User: What chemical problem does this site on the SKP1-like protein from Pentapetalae pose for a nanobody?

Advisor: Its helices and adjoining loop mix hydrophobic side chains with polar and charged ones, so a binder must cover greasy surface without leaving buried polar groups unpartnered. All structures and outcomes here come from computed models rather than measurement.

User: The target sequence is: MSSADASQKIIVLKSSDGETFDVEESVALESQTIKHMIEDNCADTTIPLPNVTSRILAKVIEYCKKHVEAASKVTSDGGMCSSDKVVDDELKAFDTEFVKVDQGTLFDLILAANYLNIKSLLDLTCQTVADMIKGKTPEEIRKTFNIKNDFSPEEEEEVRRENAWAFE

The starting nanobody is: QVQLQESGGGLVQAGGSLRLSCKASGIIVSDNINTWYRQAPGKERELVALIFPDGGTLTVDSVKGRFTISRDNVQNTVYLEMNNLKPEDTAVYYCNAIQLHQLRDYWGQGTQVTVSS

Here is the predicted structure of the unmutated complex.
């Protein structure tokens, strides 16, 4: 298939912990950050993603693949019909299941989606957190997300080191 | 050291407006969930509004349409624009940031807003 051959270019992504992922260009282009790297001719080799672990990148790629597949089905059908509603419902079910993760993973997905500029994923994960926060006191939120109020001196040094670029 | 510093509070007549600012240092506001809370005398601290990294916001019903949370990523500052203020809005307003990667939060010292009738 000539059109399918045109979409078979493979983009190689490298996570912060060194694992590589081969993804179709259409999947990679769901990230505006990666899209800009491709447009700047940075994609002739491996694209490093120093802020995304392999565990999180795998989940991001899964999300992007599902959404690209859904968009392809709508385009192939050529219009709004009952099959478009079925595809939309299946995608909503996927998204609902996708965010059934622990809060640490959910936060990591927010950070990854923000870094990679994947608006739909960022919106999905942020809305999930908003639903968990709604109507709660600060104490309830801390309990829900296991958030500490105070840091030890050692923890303060770690935060300062990790945020060194923010200090003047 | 991470610091959040509120400013912009004060005394205002009912129907008036104020803009609160929360300037952050030591963290990046666009990577956090940033929140305004308020505490009236004798009451629990309550959520007013929050903003997510995607720019999405949540505003509680009691202030919906009157208060707007926003963020300036260049200034590293979160704002609360308060319009059509009512005496029941009188409280100490606190900004809070939940730092997503470290699962930690930070609080400002609070700024007093007093709305006279």
């Amino acid at each position: 298939m000539s059109s399918a051959d045109a979409s078979q270019k493979i983009i190689v992504l490298k996570s912060s912990d060194g694992e590589t992922f081969d993804v179709e260009e259409s999947v990679a282009l769901e990230s505006q950050t990666i899209k800009h790297m491709i447009e700047d001719n940075c994609a002739d080799t491996t694209i490093p993603l120093p802020n995304v672990t392999s565990r999180i990148l795998a989940k991001v790629i899964e999300y992007c693949k599902k959404h690209v597949e859904a968009a392809s089905k709508v385009t192939s059908d050529g219009g709004m019909c009952s099959s478009d509603k079925v595809v939309d419902d299946e995608l909503k079910a996927f998204d609902t299941e996708f965010v059934k993760v622990d809060q640490g993973t959910l936060f990591d997905l927010i950070l990854a989606a923000n870094y990679l500029n994947i608006k739909s994923l960022l919106d999905l994960t942020c809305q999930t957190v908003a639903d968990m926060i709604k109507g709660k006191t600060p104490e309830e939120i801390r309990k829900t997300f296991n958030i500490k109020n105070d840091f030890s001196p050692e923890e303060e040094e770690e935060v300062r080191r990790e945020n060194a670029w923010a200090f003047e | 050291q991470v610091q959040l510093q509120e400013s912009g509070g004060g005394l205002v007549q009912a129907g008036g407006s104020l803009r609160l600012s929360c300037k952050a240092s030591g963290i990046i506001v666009s990577d956090n969930i940033n929140t305004w809370y308020r505490q009236a005398p004798g009451k629990e601290r309550e959520l007013v509004a929050l903003i997510f990294p995607d720019g999405g916001t949540l505003t509680v019903d009691s202030v919906k349409g009157r208060f707007t949370i926003s963020r300036d990523n260049v200034q590293n500052t979160v704002y609360l624009e308060m319009n059509n203020l009512k005496p029941e809005d009188t409280a100490v307003y606190y900004c809070n940031a939940i730092q997503l990667h470290q699962l930690r939060d930070y609080w400002g010292q609070g700024t007093q807003v007093t709305v006279s009738s």

Numbering is sequential along each chain. What do I98T and Y106H do?

Advisor: They give a poorer predicted binder than the start. In the binder's CDR3, Ile98 rests on target Ile147 and Tyr106 on target Phe151. Smaller, more polar replacements may weaken that hydrophobic cover, but no reliable pose emerges to show it.

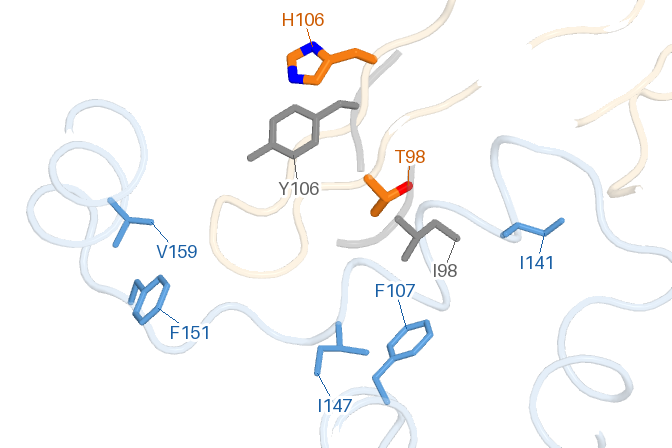
I98T and Y106H near target Ile147 and Phe151, with old side chains gray, new ones orange and target residues blue. Each close-up shows one of several predicted models, with close polar atoms joined by dashes; a bond that most other predictions lack is treated as absent in the text.

User: What about D54E with D105Q?

Advisor: This design is also a poorer predicted binder, with an uncertain pose. Binder Asp54, in CDR2, sits near the like charge of target Asp123, and glutamate keeps that charge. Glutamine cannot reproduce the salt bridge from CDR3's Asp105 to target Arg142.

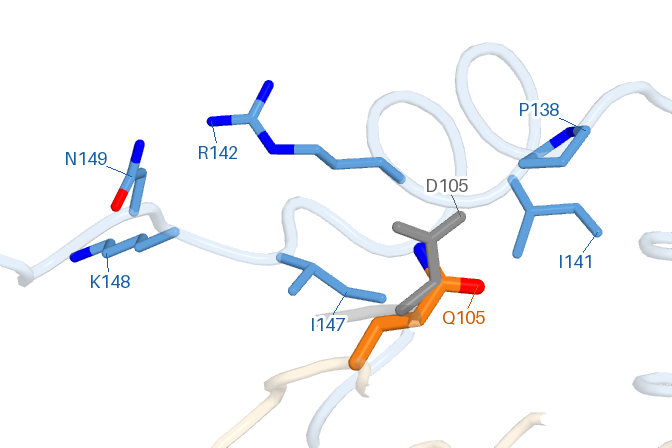
D105Q near target Pro138, Arg142 and Ile147.

User: And P53K with I98V?

Advisor: The result is a poorer predicted binder. CDR2's Pro53 grazes target Ile110, Asn114, Leu122 and Cys126, mostly nonpolar company for lysine, while valine shortens the reach toward target Ile147. Without a dependable pose, both explanations are tentative.

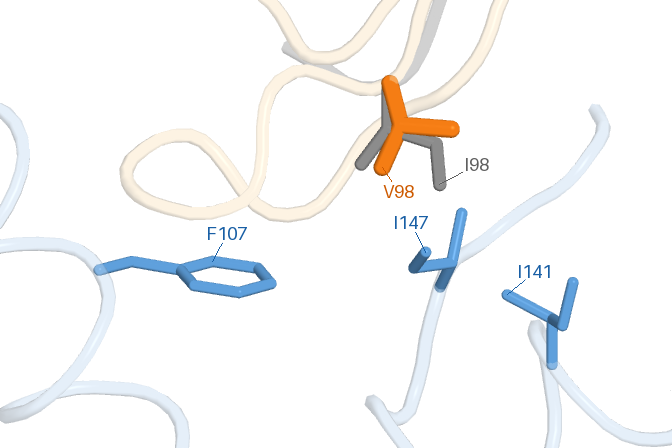
I98V, laid onto the earlier pose, near target Phe107 and Ile147.

User: How do D54N and L100F fare?

Advisor: They make a better predicted binder, which becomes the running best. In a shifted pose, binder Asn54 still touches target Leu122 and Cys126 and now hydrogen-bonds to Asp123, plausibly turning repulsion into attraction. CDR3's Phe100 meets target Phe107, Ile110 and Leu111 as leucine did, with a broader face. Either could drive the gain.

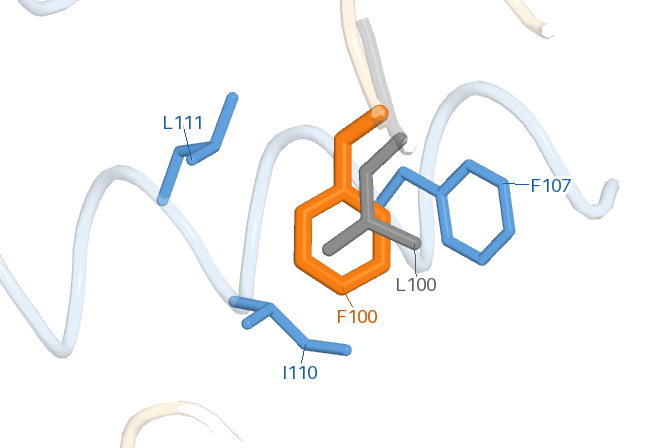
L100F beside target Phe107, Ile110 and Leu111.

User: What follows from I98F and F100R?

Advisor: A far poorer predicted binder than the running best, with no trustworthy pose. Arginine brings charge to the hydrophobic patch around target Phe107, and a ring at binder position 98 may fit badly beside target Ile147.

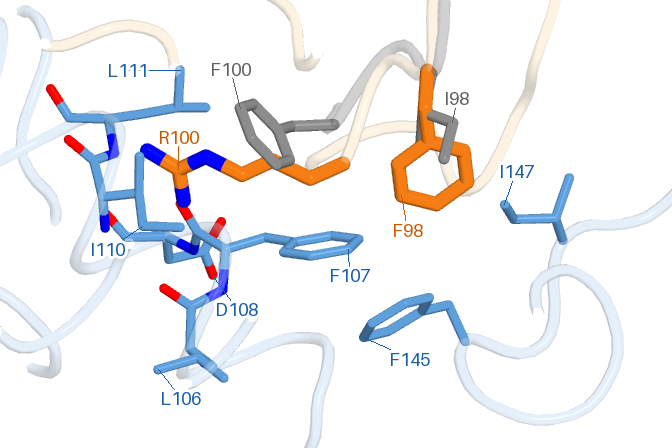
F100R and I98F, laid onto the earlier pose, near target Phe107, Leu111 and Ile147.

User: What about L50I and F52W?

Advisor: This too is a far poorer predicted binder. In CDR2, Leu50 contacts target Ile133, and Phe52 lies across target Cys126, Val129 and Ala130. Both replacements stay hydrophobic, so altered branching or bulk may be responsible, though the pose is unresolved.

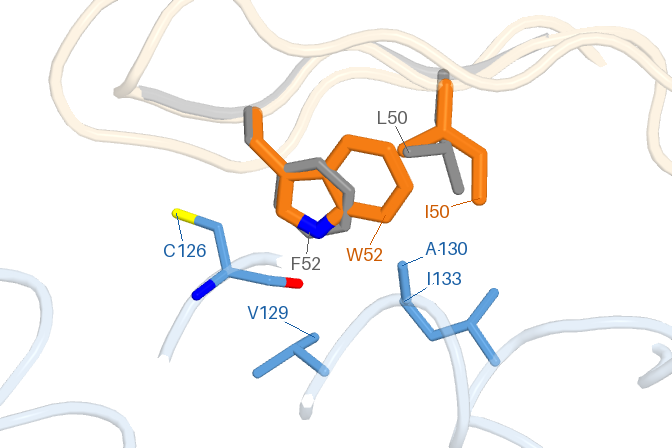
F52W and L50I, laid onto the earlier pose, near target Cys126, Ala130 and Ile133.

User: And H101Q with L103K?

Advisor: The design is a better predicted binder, and both CDR3 replacements carry forward. Gln101 only brushes target Leu111, which histidine leaned on. Lys103 loses leucine's contact with target Phe107 but keeps the backbone hydrogen bond to target Lys148. These contacts do not explain the gain.

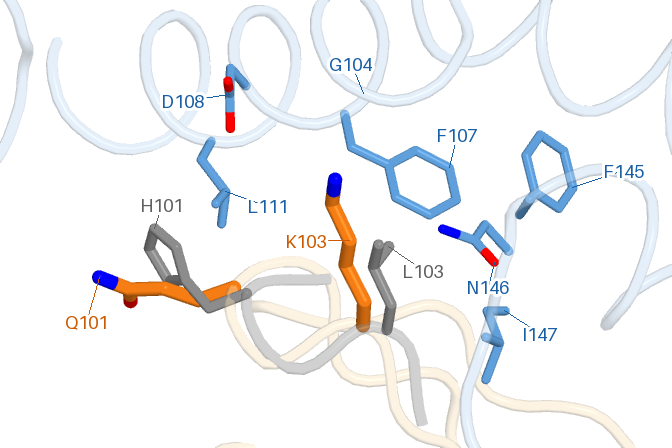
L103K and H101Q near target Phe107 and Leu111.

User: How about N54A and L58K?

Advisor: Together they yield a poorer predicted binder. Binder Ala54 cannot hydrogen-bond to target Asp123. In CDR2, Lys58 trades leucine's contacts with target Ala130 and Lys134 for a hydrogen bond to Gln127. The binder moves, and its CDR1 Asp31 loses a hydrogen bond to target Asn114.

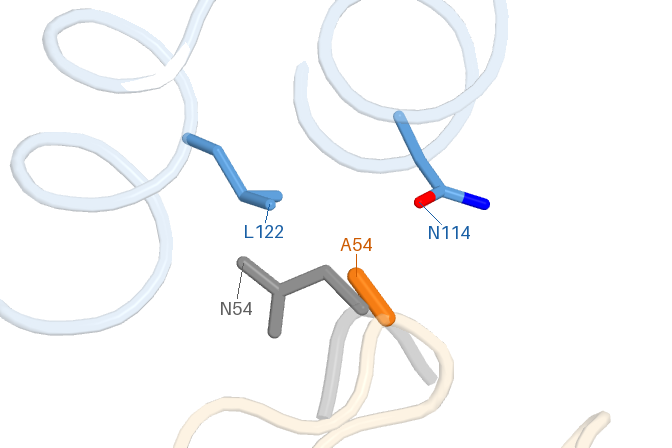
N54A near target Asn114 and Leu122, with the old binder laid onto the new pose.

User: What do I98L and D105F do?

Advisor: They produce a better predicted binder, the new running best. Binder Leu98 keeps target Ile147 but releases Phe107, which binder Lys103 now touches. Binder Phe105 gives up the salt bridge, spreads over target Pro138, Ile141, Arg142, Ile147 and Asp150, and forms a backbone hydrogen bond with Asn149. Wider burial may outweigh the lost charge pair, though Leu98 could also contribute.

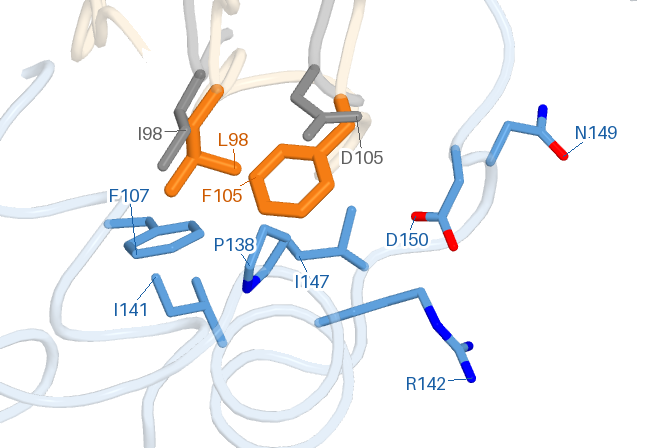
D105F and I98L near target Pro138, Ile141, Arg142 and Ile147.

User: And F52Y with L98Y?

Advisor: That is a far poorer predicted binder. Binder Tyr52 leaves target Val129 and Ala130 and hydrogen-bonds around Leu122 and Asp123, while Tyr98 swaps target Ile147 for Phe107. The displaced binder loses Asp31's bond to target Asn114 and framework Tyr37's contact with target Pro138. The new hydrogen bonds apparently cannot compensate.

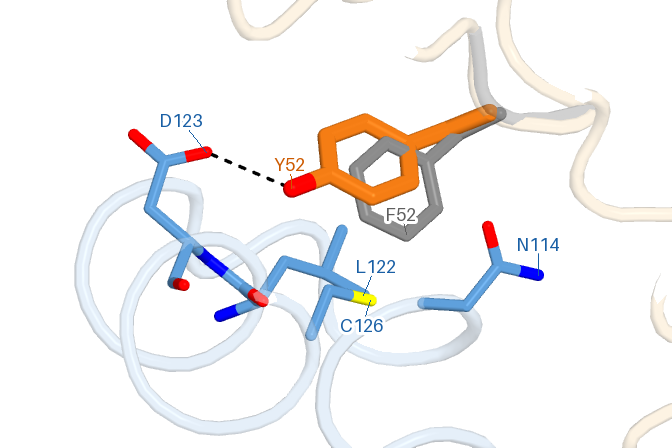
F52Y near target Leu122, Asp123 and Cys126, with the old binder laid onto the new pose.

User: What about L50V and F105K?

Advisor: They leave a poorer predicted binder. The shorter binder Val50 scarcely reaches target Ile133, and Lys105 exchanges the ring's broad contacts for a hydrogen bond to target Phe145's backbone. The pose changes, and lost hydrophobic cover is a likely cost.

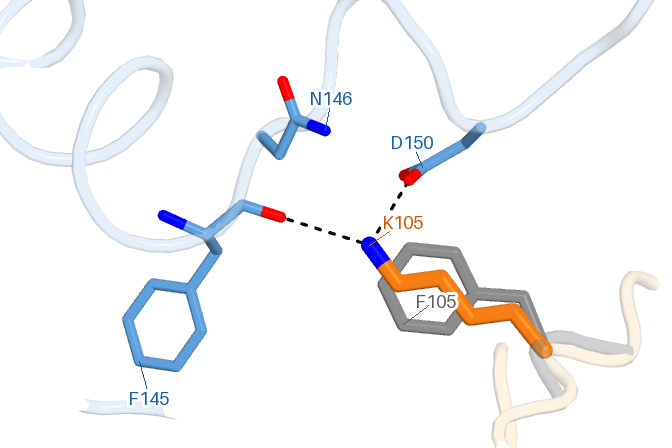
F105K near target Phe145 and Asp150, with the old binder laid onto the new pose.

User: How do N54H and F100W compare?

Advisor: This design is a far poorer predicted binder. Binder His54 lacks the hydrogen bond to target Asp123, and Trp100 keeps target Phe107 but loses Ile110 and Leu111. The larger side chains may force the accompanying shift, which also separates binder Asp31 from target Asn114.

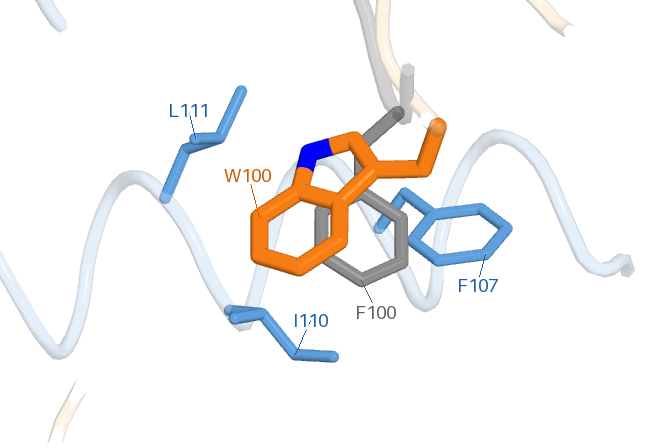
F100W beside target Phe107, Ile110 and Leu111.

User: And L58F with F105L?

Advisor: The pair makes a far poorer predicted binder, without a credible pose. A ring at binder position 58 may crowd target Lys134, which leucine touched. Leucine at 105 may cover too little around target Pro138 and Ile141.

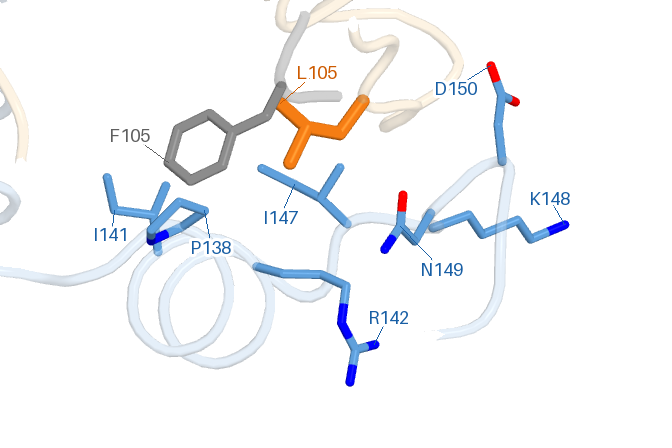
F105L near target Pro138, Ile141 and Arg142.

User: What about I28L and R104G?

Advisor: They amount to a poorer predicted binder. CDR1 position 28 makes no lasting target contact with either side chain. In CDR3, Arg104 lay against target Asn149, whereas glycine only skims Ile147 and Lys148 and may loosen the binder's loop.

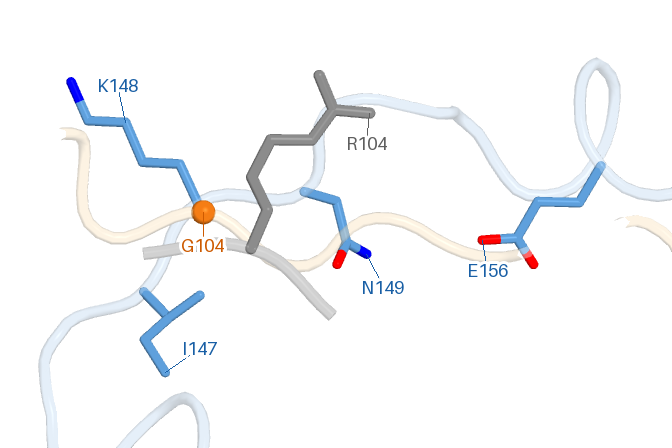
R104G near target Ile147, Lys148 and Asn149.

User: What do L58D and Q99S do?

Advisor: They give a better predicted binder, and both are kept. Binder Asp58 drops leucine's contact with target Lys134, and CDR3 position 99 has no stable partner before or after. Elsewhere, binder Phe52 takes over target Ile133 from Leu50, Pro53 meets target Ile110, and Asp31 meets target Leu111. The benefit may therefore be indirect.

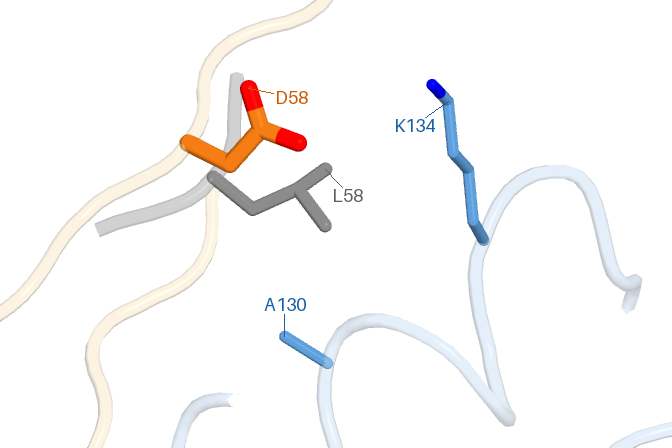
L58D near target Ala130 and Lys134.

User: And D31L with P53I?

Advisor: This is a far poorer predicted binder. Binder Leu31 cannot keep aspartate's hydrogen bond to target Asn114. Ile53 adds target Asn114 and Leu122 to proline's contacts, but the pose shifts, breaking binder Ser30's backbone bond to Asn114 and Phe52's contact with target Ile133. Proline's rigidity may help shape CDR2.

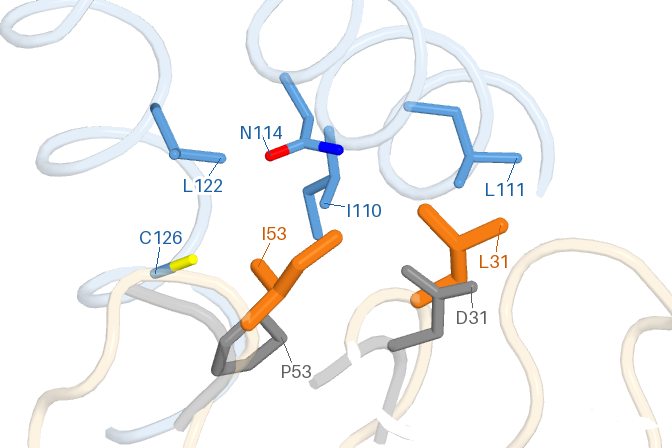
P53I and D31L near target Ile110, Asn114 and Leu122.

User: Which design is best overall?

Advisor: The one carrying D54N, L58D, I98L, Q99S, L100F, H101Q, L103K and D105F is a far better predicted binder than the start, with a confidently modelled interface.

Its sequence is: QVQLQESGGGLVQAGGSLRLSCKASGIIVSDNINTWYRQAPGKERELVALIFPNGGTDTVDSVKGRFTISRDNVQNTVYLEMNNLKPEDTAVYYCNALSFQQKRFYWGQGTQVTVSS

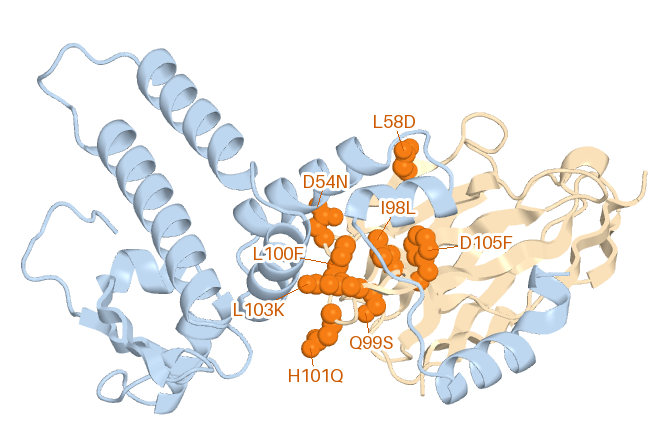
The whole final complex, with the target pale blue, the binder pale orange and side chains that differ from the start as orange spheres.

User: What does this target want from a binder?

Advisor: Replacements came in pairs, so individual preferences are inferred. The predictions favor phenylalanine at binder position 100 against target Phe107, Ile110 and Leu111, at 52 against Cys126, Ala130 and Ile133, and at 105 against Pro138 and Ile141. Binder Leu98 covers target Ile147, Pro53 meets Ile110 and Cys126, and framework Tyr37 and Trp107 rest on Pro138.

They also favor polar partners: binder Ser30's backbone and Asp31 for target Asn114, and neutral Asn54 for target Asp123. Binder position 58 need not be hydrophobic. The predictions argue against larger rings at binder positions 52 and 100, aromatic or shortened side chains at 98, positive charge at 53, 100 or 105, and replacements that sacrifice the hydrogen bonds to target Asn114 or Asp123.